Biochemist: The target is an antibiotic biosynthesis monooxygenase from Pseudomonadota, and the surface the binder covers combines helix faces, a strand edge and the loop that follows it. Much of it is greasy, with charged residues scattered through. The binder is a small protein of 67 residues. Both structures and outcomes here are computed: each verdict sums up how a structure prediction model sees the interface, and none is a laboratory result.

Target sequence: MIEGLGFCVLYRARVHPDKESKYVAAWSRLTLRLRAERGALGSRLHRGGDGLWYAYAQWPSEEARAAAFRLPSVDPAAEAEVVDSIIEYFPEIHLDPVEDHLVPITSPLTM
Starting binder: DDEESALSEEELQNLVFRAFGGGGFRDLRRYLRENGIHLSDEEYREARRVLRRNPQAFIEILRERAR

This is the structural model for those sequences.
């Protein structure tokens, strides 16, 4: 039973090779602010072996994400830096978690 | 005409970010309208095609329309 993961989405983009460091930094600033200020449940950014970049993100619901993006930007400069770094966007993929046996990054068993 | 047509580069990029981060393109046309950019159905469909393949070219289209 997987509760609390909510709305799970995978973002996909091709990033300009010369702007990857800027992309990662701006993405990180945005993700932390969205988590702190807009109810996001976090995101993990991946460089894919196929040459695309993948960001897995969680929100309480699709409506919660929509409501958050109707509010003013948490960091307009960082948003612009992300967009400036992207060559091509691909459609998001909605994921329904069925099983989860990952080892958590922060394990409650060691705290 | 729309007195808000002189959108900055940052503002145009923020519109693009909302389209991708906030749920794809469902709210994009509304965001464009709120910022004084009015596209016909056909113009919007074409702009969306450009946006996916070349976000910077899409921003140029918006810049030309924001007067």
């Amino acid at each position: 039973m997987i509760e609390g993961l909510g709305f799970c989405v995978l973002y996909r983009a091709r990033v300009h090779p010369d702007k990857e460091s800027k992309y990662v930094a701006a993405w990180s600033r945005l993700t932390l602010r969205l988590r702190a200020e807009r109810g996001a449940l976090g995101s993990r950014l991946h460089r894919g072996g196929d040459g695309l970049w993948y960001a897995y993100a969680q929100w309480p619901s699709e409506e919660a994400r929509a409501a958050a993006f109707r509010l003013p930007s948490v960091d307009p400069a960082a948003e612009a830096e992300v967009v400036d770094s992207i060559i091509e966007y691909f459609p998001e993929i909605h994921l329904d978690p069925v099983e989860d046996h990952l080892v958590p990054i922060t394990s409650p068993l060691t705290m | 005409d729309d007195e808000e047509s002189a959108l900055s580069e940052e503002e145009l990029q923020n519109l693009v970010f909302r389209a991708f981060g906030g749920g794809g393109f469902r709210d994009l046309r509304r965001y464009l309208r709120e910022n004084g950019i009015h596209l016909s159905d056909e113009e919007y469909r074409e702009a969306r095609r450009v946006l996916r393949r070349n976000p910077q070219a899409f921003i140029e289209i918006l810049r030309e329309r924001a007067r």

Glu10 sits in the binder's first helix. What does E10Y do, trading an acidic side chain for an aromatic one?

Structural biologist: The variant is much less likely to bind, by the model, so the starting design remains the current lead. There, the binder's Glu10 rests against the target's Pro76. With Tyr10 the model doesn't settle on a placement, so there are no new contacts to read. An aromatic ring can often sit well against a proline, so the contacts alone don't explain the drop.

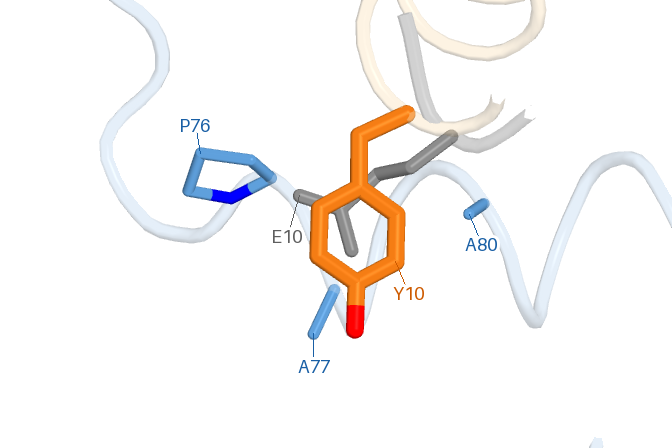
Close-up of E10Y with the old side chain in gray, the new one in orange and target residues Pro76, Ala77 and Ala80 in blue. Only one of the repeated predictions is pictured each time, with dashes for its possible hydrogen bonds; the text counts only contacts that most of the models share.

Biochemist: Next, a pair of changes: G24F, in the loop after the first helix, and I59V, in the fourth helix.

Structural biologist: This variant comes out ahead in the prediction and becomes the current lead. The binder's Gly24 only grazed the target's Glu92, whereas Phe24 lies against Ala66, Phe69 and Arg70 of the target. Ile59 had a marginal touch on the target's Val83, and Val59 has no lasting contact. The new greasy contact at 24 probably helps, but the changes came together, so neither can be credited alone.

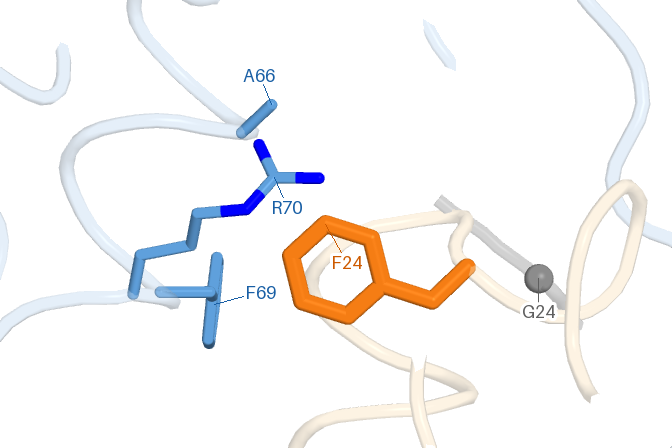
Close-up of G24F beside target residues Ala66, Phe69 and Arg70.

Biochemist: Another pair: F17L in the first helix and E34I in the second. One trims an aromatic side chain; the other replaces an acid with a greasy residue.

Structural biologist: Together they are expected to hurt badly, and the lead stands. In the lead, the binder's Phe17 reaches Leu30, Phe69, Glu79, Val82 and Val83 of the target, while its Glu34 forms a salt bridge with the target's Arg70. The variant yields no dependable placement. Losing the ring, the charge pairing or both could be responsible; the pair doesn't tell us which.

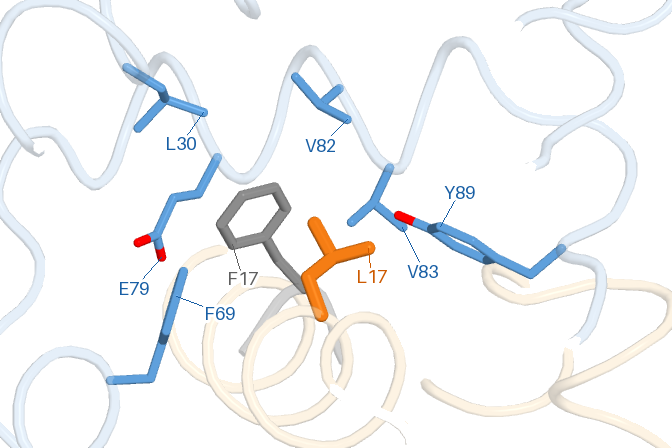
Close-up of F17L, laid onto the earlier design's pose, with target residues Leu30, Phe69, Glu79, Val82, Val83 and Tyr89.

Biochemist: Now F25Y, in the loop right beside Phe24. It keeps the ring and adds a hydroxyl.

Structural biologist: It is far more likely to bind, by the model, and takes over as the current lead. Phe25 had no lasting contact with the target; the side chain of Tyr25 hydrogen-bonds to the backbone of the target's Glu92. Likely the hydroxyl matters, since phenylalanine can't make that bond. Elsewhere, the binder's Glu10 side chain gains a bond to the backbone of Ala77, and the backbone of its Gly22 gains one to Arg65. Less favorably, its Arg26 now sits near Arg65, which has the same charge.

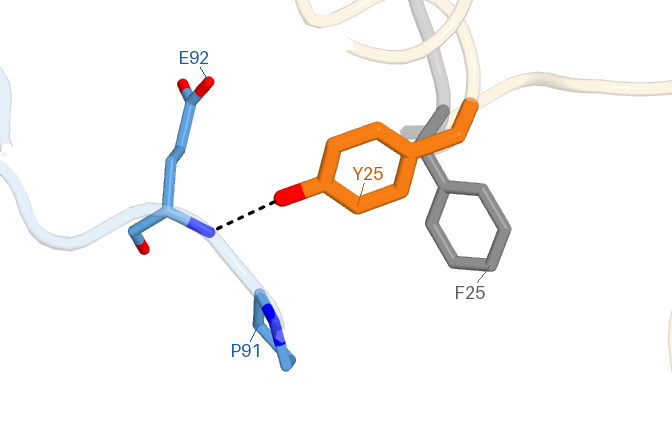
Close-up of F25Y with target residues Pro91 and Glu92.

Biochemist: Back in the first helix, R18G removes a long, charged side chain entirely.

Structural biologist: The prediction puts this one far behind, so the lead is unchanged. The binder's Arg18 lies along the target's Phe69, and with Gly18 the model finds no reliable pose. A plausible reason is that glycine has no side chain to cover that ring.

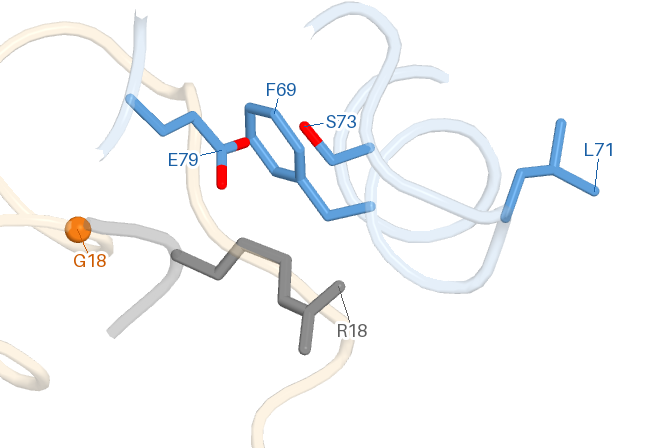
Close-up of R18G with target residues Phe69, Leu71, Ser73 and Glu79.

Biochemist: What about G23L, at the start of the loop, where the smallest residue becomes a bulky greasy one?

Structural biologist: That is expected to hurt a great deal, and the lead is kept. Gly23 has only slight contact with the target's Arg65 and Glu92, and the leucine variant isn't placed with any certainty. Perhaps there is too little room for the added bulk, though no contacts are available to confirm it.

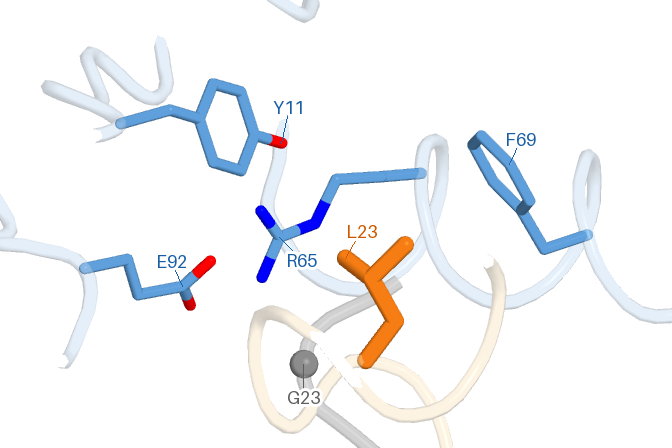
Close-up of G23L with target residues Tyr11, Arg65, Phe69 and Glu92.

Biochemist: Phe20 is near the end of the first helix. F20Y adds just a hydroxyl.

Structural biologist: Even so, the variant is much less likely to bind, by the model, and doesn't replace the lead. Phe20 of the binder sits against the target's Tyr89; Tyr20 leaves the model without a trusted arrangement. The added polar group may be poorly tolerated in a greasy contact.

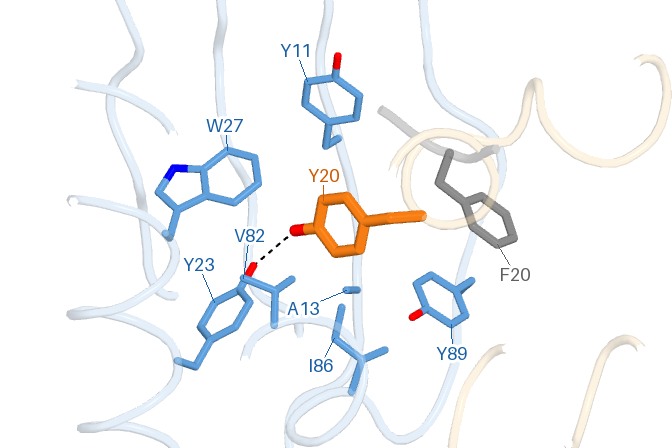
Close-up of F20Y with target residues Tyr11, Ala13, Tyr23, Trp27, Val82, Ile86 and Tyr89.

Biochemist: Position 17 again, with a single change this time: F17K, aromatic to positively charged.

Structural biologist: It falls far behind in the prediction, and the lead holds. Phe17 still touches the target's Leu30, Phe69, Glu79, Val82 and Val83, but Lys17 gives no pose worth trusting. Most of those neighbors are greasy, so a charged side chain is probably a poor match, despite Glu79 being close.

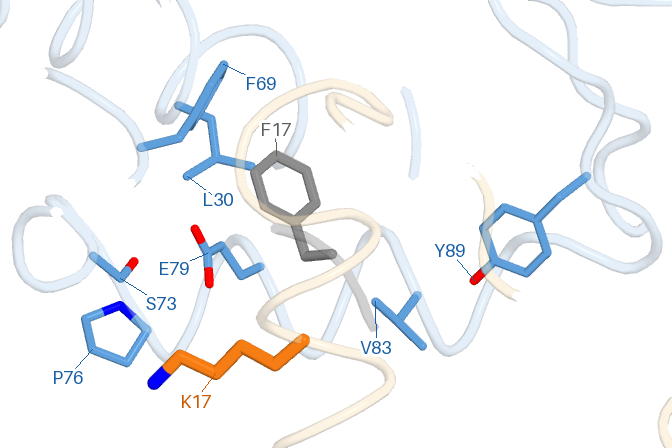
Close-up of F17K with target residues Leu30, Phe69, Ser73, Pro76, Glu79, Val83 and Tyr89.

Biochemist: And F20R, which puts a long, charged side chain at position 20?

Structural biologist: Much less likely to bind, by the model; the lead carries on. The contact between the binder's Phe20 and the target's Tyr89 has no dependable replacement once arginine is there. Charge likely suits this greasy spot badly.

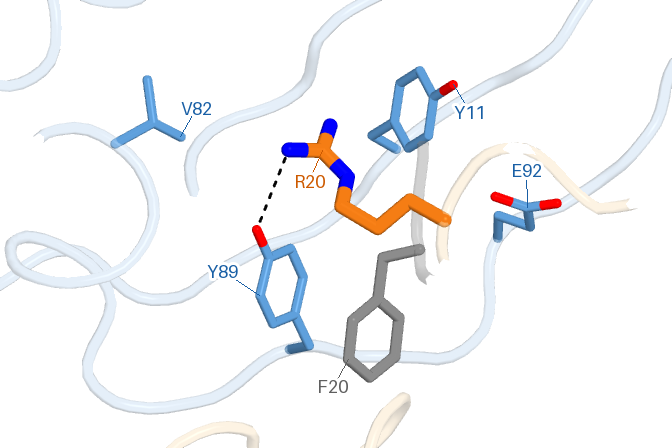
Close-up of F20R with target residues Tyr11, Val82, Tyr89 and Glu92.

Biochemist: F20P, at the same position, brings in a residue that is greasy but rigid.

Structural biologist: This is also expected to hurt severely, so the lead is retained. Again the starting contact is Phe20 against the target's Tyr89, and again the model can't commit to a pose. Proline tends to disrupt helices, which may be the trouble here.

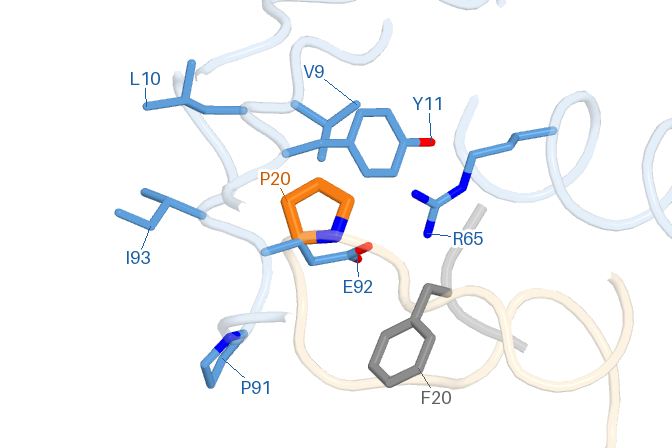
Close-up of F20P, laid onto the earlier design's pose, with target residues Val9, Leu10, Tyr11, Arg65, Pro91, Glu92 and Ile93.

Biochemist: Take the loop's Phe24 in the current lead. F24L keeps it greasy but removes the ring.

Structural biologist: The variant comes out behind in the prediction, by a clear but not drastic margin, and the lead stays. Leu24 touches the same target residues as Phe24: Ala66, Phe69 and Arg70. What disappears is elsewhere: the Glu10 side chain's bond to the backbone of Ala77, and the backbone bonds from the binder's Gly21 and Gly22 to Arg65. Leucine may simply fill the site less well.

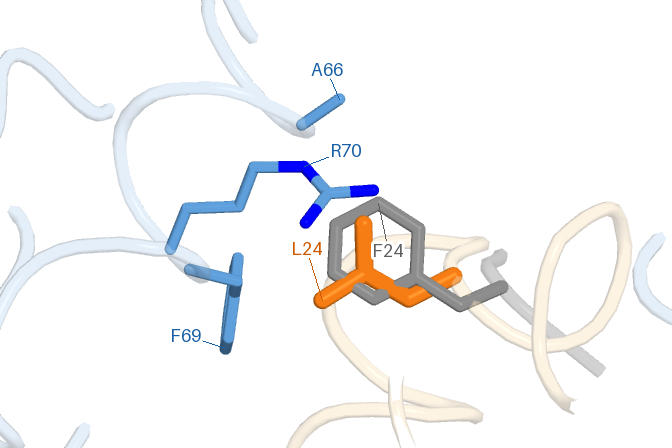
Close-up of F24L with target residues Ala66, Phe69 and Arg70.

Biochemist: Two changes in the first helix: V16I, a slight enlargement, and G22L, a much larger one.

Structural biologist: The pair is far less likely to bind, by the model, and isn't carried forward. Ile16 stays against the target's Val83, as Val16 did. Leu22 reaches Ala66 and Phe69, but the backbone bond from Gly22 to Arg65 is gone and the whole pose shifts. The binder's Gln13 gains a bond to Asp84 and its Arg18 a salt bridge with Glu79, while Glu10 loses its contacts with Pro76 and Ala77, and Gly21 its backbone bond to Tyr11. The bulk at 22 may drive the shift, but the changes weren't separated.

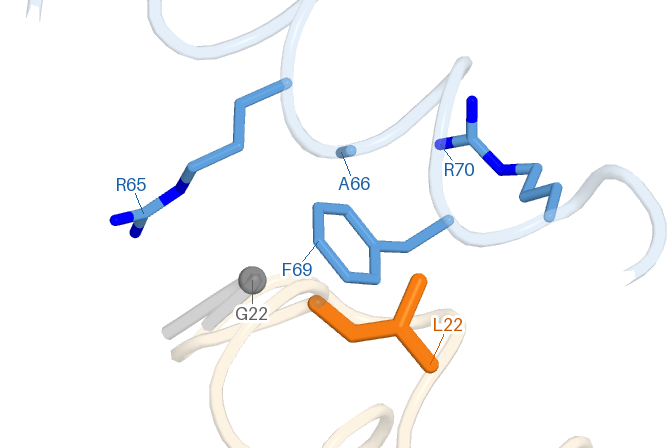
Close-up of G22L with target residues Arg65, Ala66, Phe69 and Arg70.

Biochemist: F20I now: still greasy, but no longer aromatic.

Structural biologist: It ranks behind, plainly though not drastically, and the lead is unmoved. Ile20 still rests on the target's Tyr89. The Glu10 bond to the backbone of Ala77 is lost, as is the awkward closeness of the binder's Arg26 to Arg65. An aromatic side chain may suit Tyr89 better.

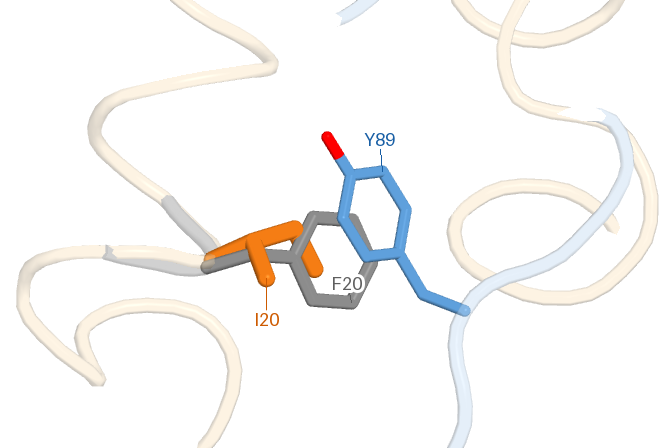
Close-up of F20I with target residue Tyr89.

Biochemist: Over to the third helix, where R52F swaps a charged side chain for an aromatic one.

Structural biologist: This change is expected to help, and the variant becomes the current lead. Arg52 already lay against the target's Tyr89 and Pro91, and Phe52 adds Phe90. The backbone-to-backbone bond with Tyr89 is kept, though Glu10 loses its bond to the backbone of Ala77. A greasy ring probably fits these neighbors better than a charge does.

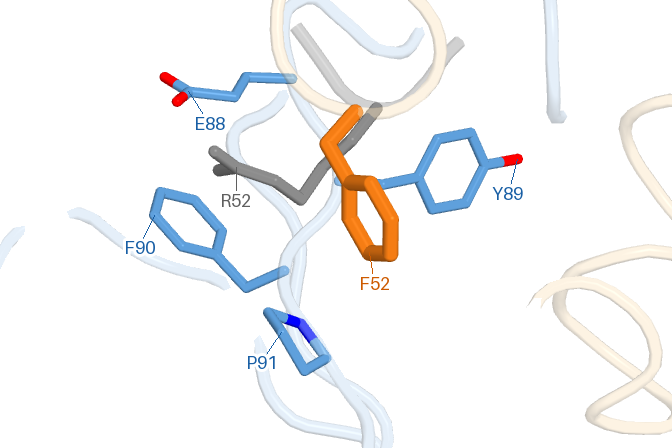
Close-up of R52F with target residues Glu88, Tyr89, Phe90 and Pro91.

Biochemist: Q13Y, in the first helix, replaces a polar side chain with a larger aromatic one.

Structural biologist: The variant lands far behind in the prediction, and the lead remains. Gln13 of the binder sits against the target's Ala80, but Tyr13 produces no settled pose. The larger side chain may not fit, though that is only a guess.

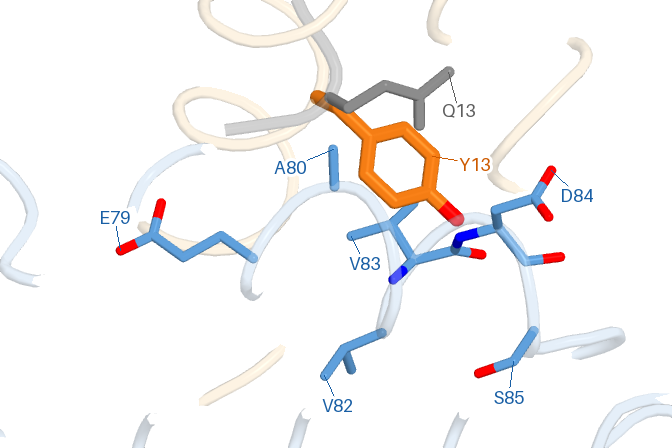
Close-up of Q13Y, laid onto the earlier design's pose, with target residues Glu79, Ala80, Val82, Val83, Asp84 and Ser85.

Biochemist: And P55A, in the fourth helix, which makes a greasy residue smaller?

Structural biologist: Much less likely to bind, by the model, so the lead is not replaced. Pro55 covers part of the target's Tyr89, and with Ala55 the placement becomes unreliable. Alanine offers less surface for that contact, which may contribute.

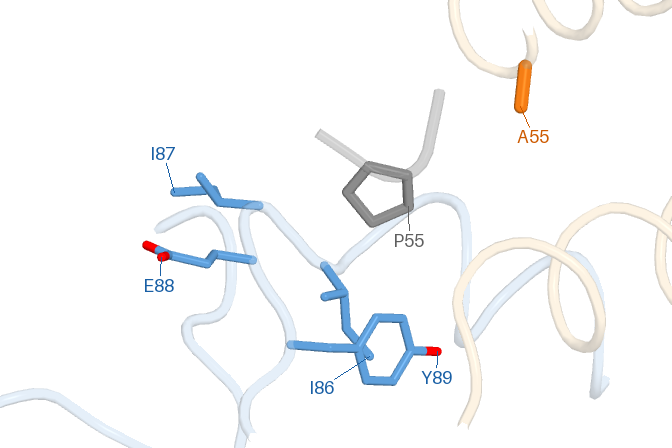
Close-up of P55A, laid onto the earlier design's pose, with target residues Ile86, Ile87, Glu88 and Tyr89.

Biochemist: So which design is the overall best?

Structural biologist: The one carrying G24F, I59V, F25Y and R52F. The model ranks it far ahead of the starting design.

Final binder: DDEESALSEEELQNLVFRAFGGGFYRDLRRYLRENGIHLSDEEYREARRVLFRNPQAFVEILRERAR

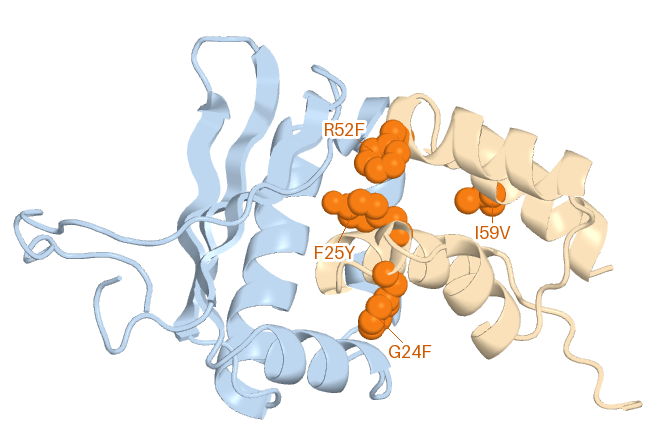
The whole final complex, with the target in pale blue, the binder in pale orange and the side chains that differ from the start as orange spheres.

Biochemist: What, then, does this target want from a binder?

Structural biologist: The predictions favor a greasy, largely aromatic core. At binder position 17, phenylalanine meets the target's Leu30, Phe69, Val82 and Val83; lysine fares badly there, and leucine did too, though only alongside E34I. At 20, against Tyr89, phenylalanine is favored over tyrosine, arginine, proline and, by a smaller margin, isoleucine. Phenylalanine also beats leucine at 24, although its original gain came together with I59V. At 52 it outranks arginine beside Tyr89, Phe90 and Pro91.

Polar groups pay off where they have a partner: tyrosine at 25 bonds to the backbone of Glu92. The predictions also favor keeping Glu10, Gln13, Arg18 and Pro55 over the single replacements tried. Avoid leucine at Gly23, and be wary of bulk at Gly22, where the evidence is tangled with V16I. Above all, don't judge a change by its local contacts alone: leucine at 24 and isoleucine at 20 kept theirs and still ranked lower. Whether any of these designs really binds remains unknown.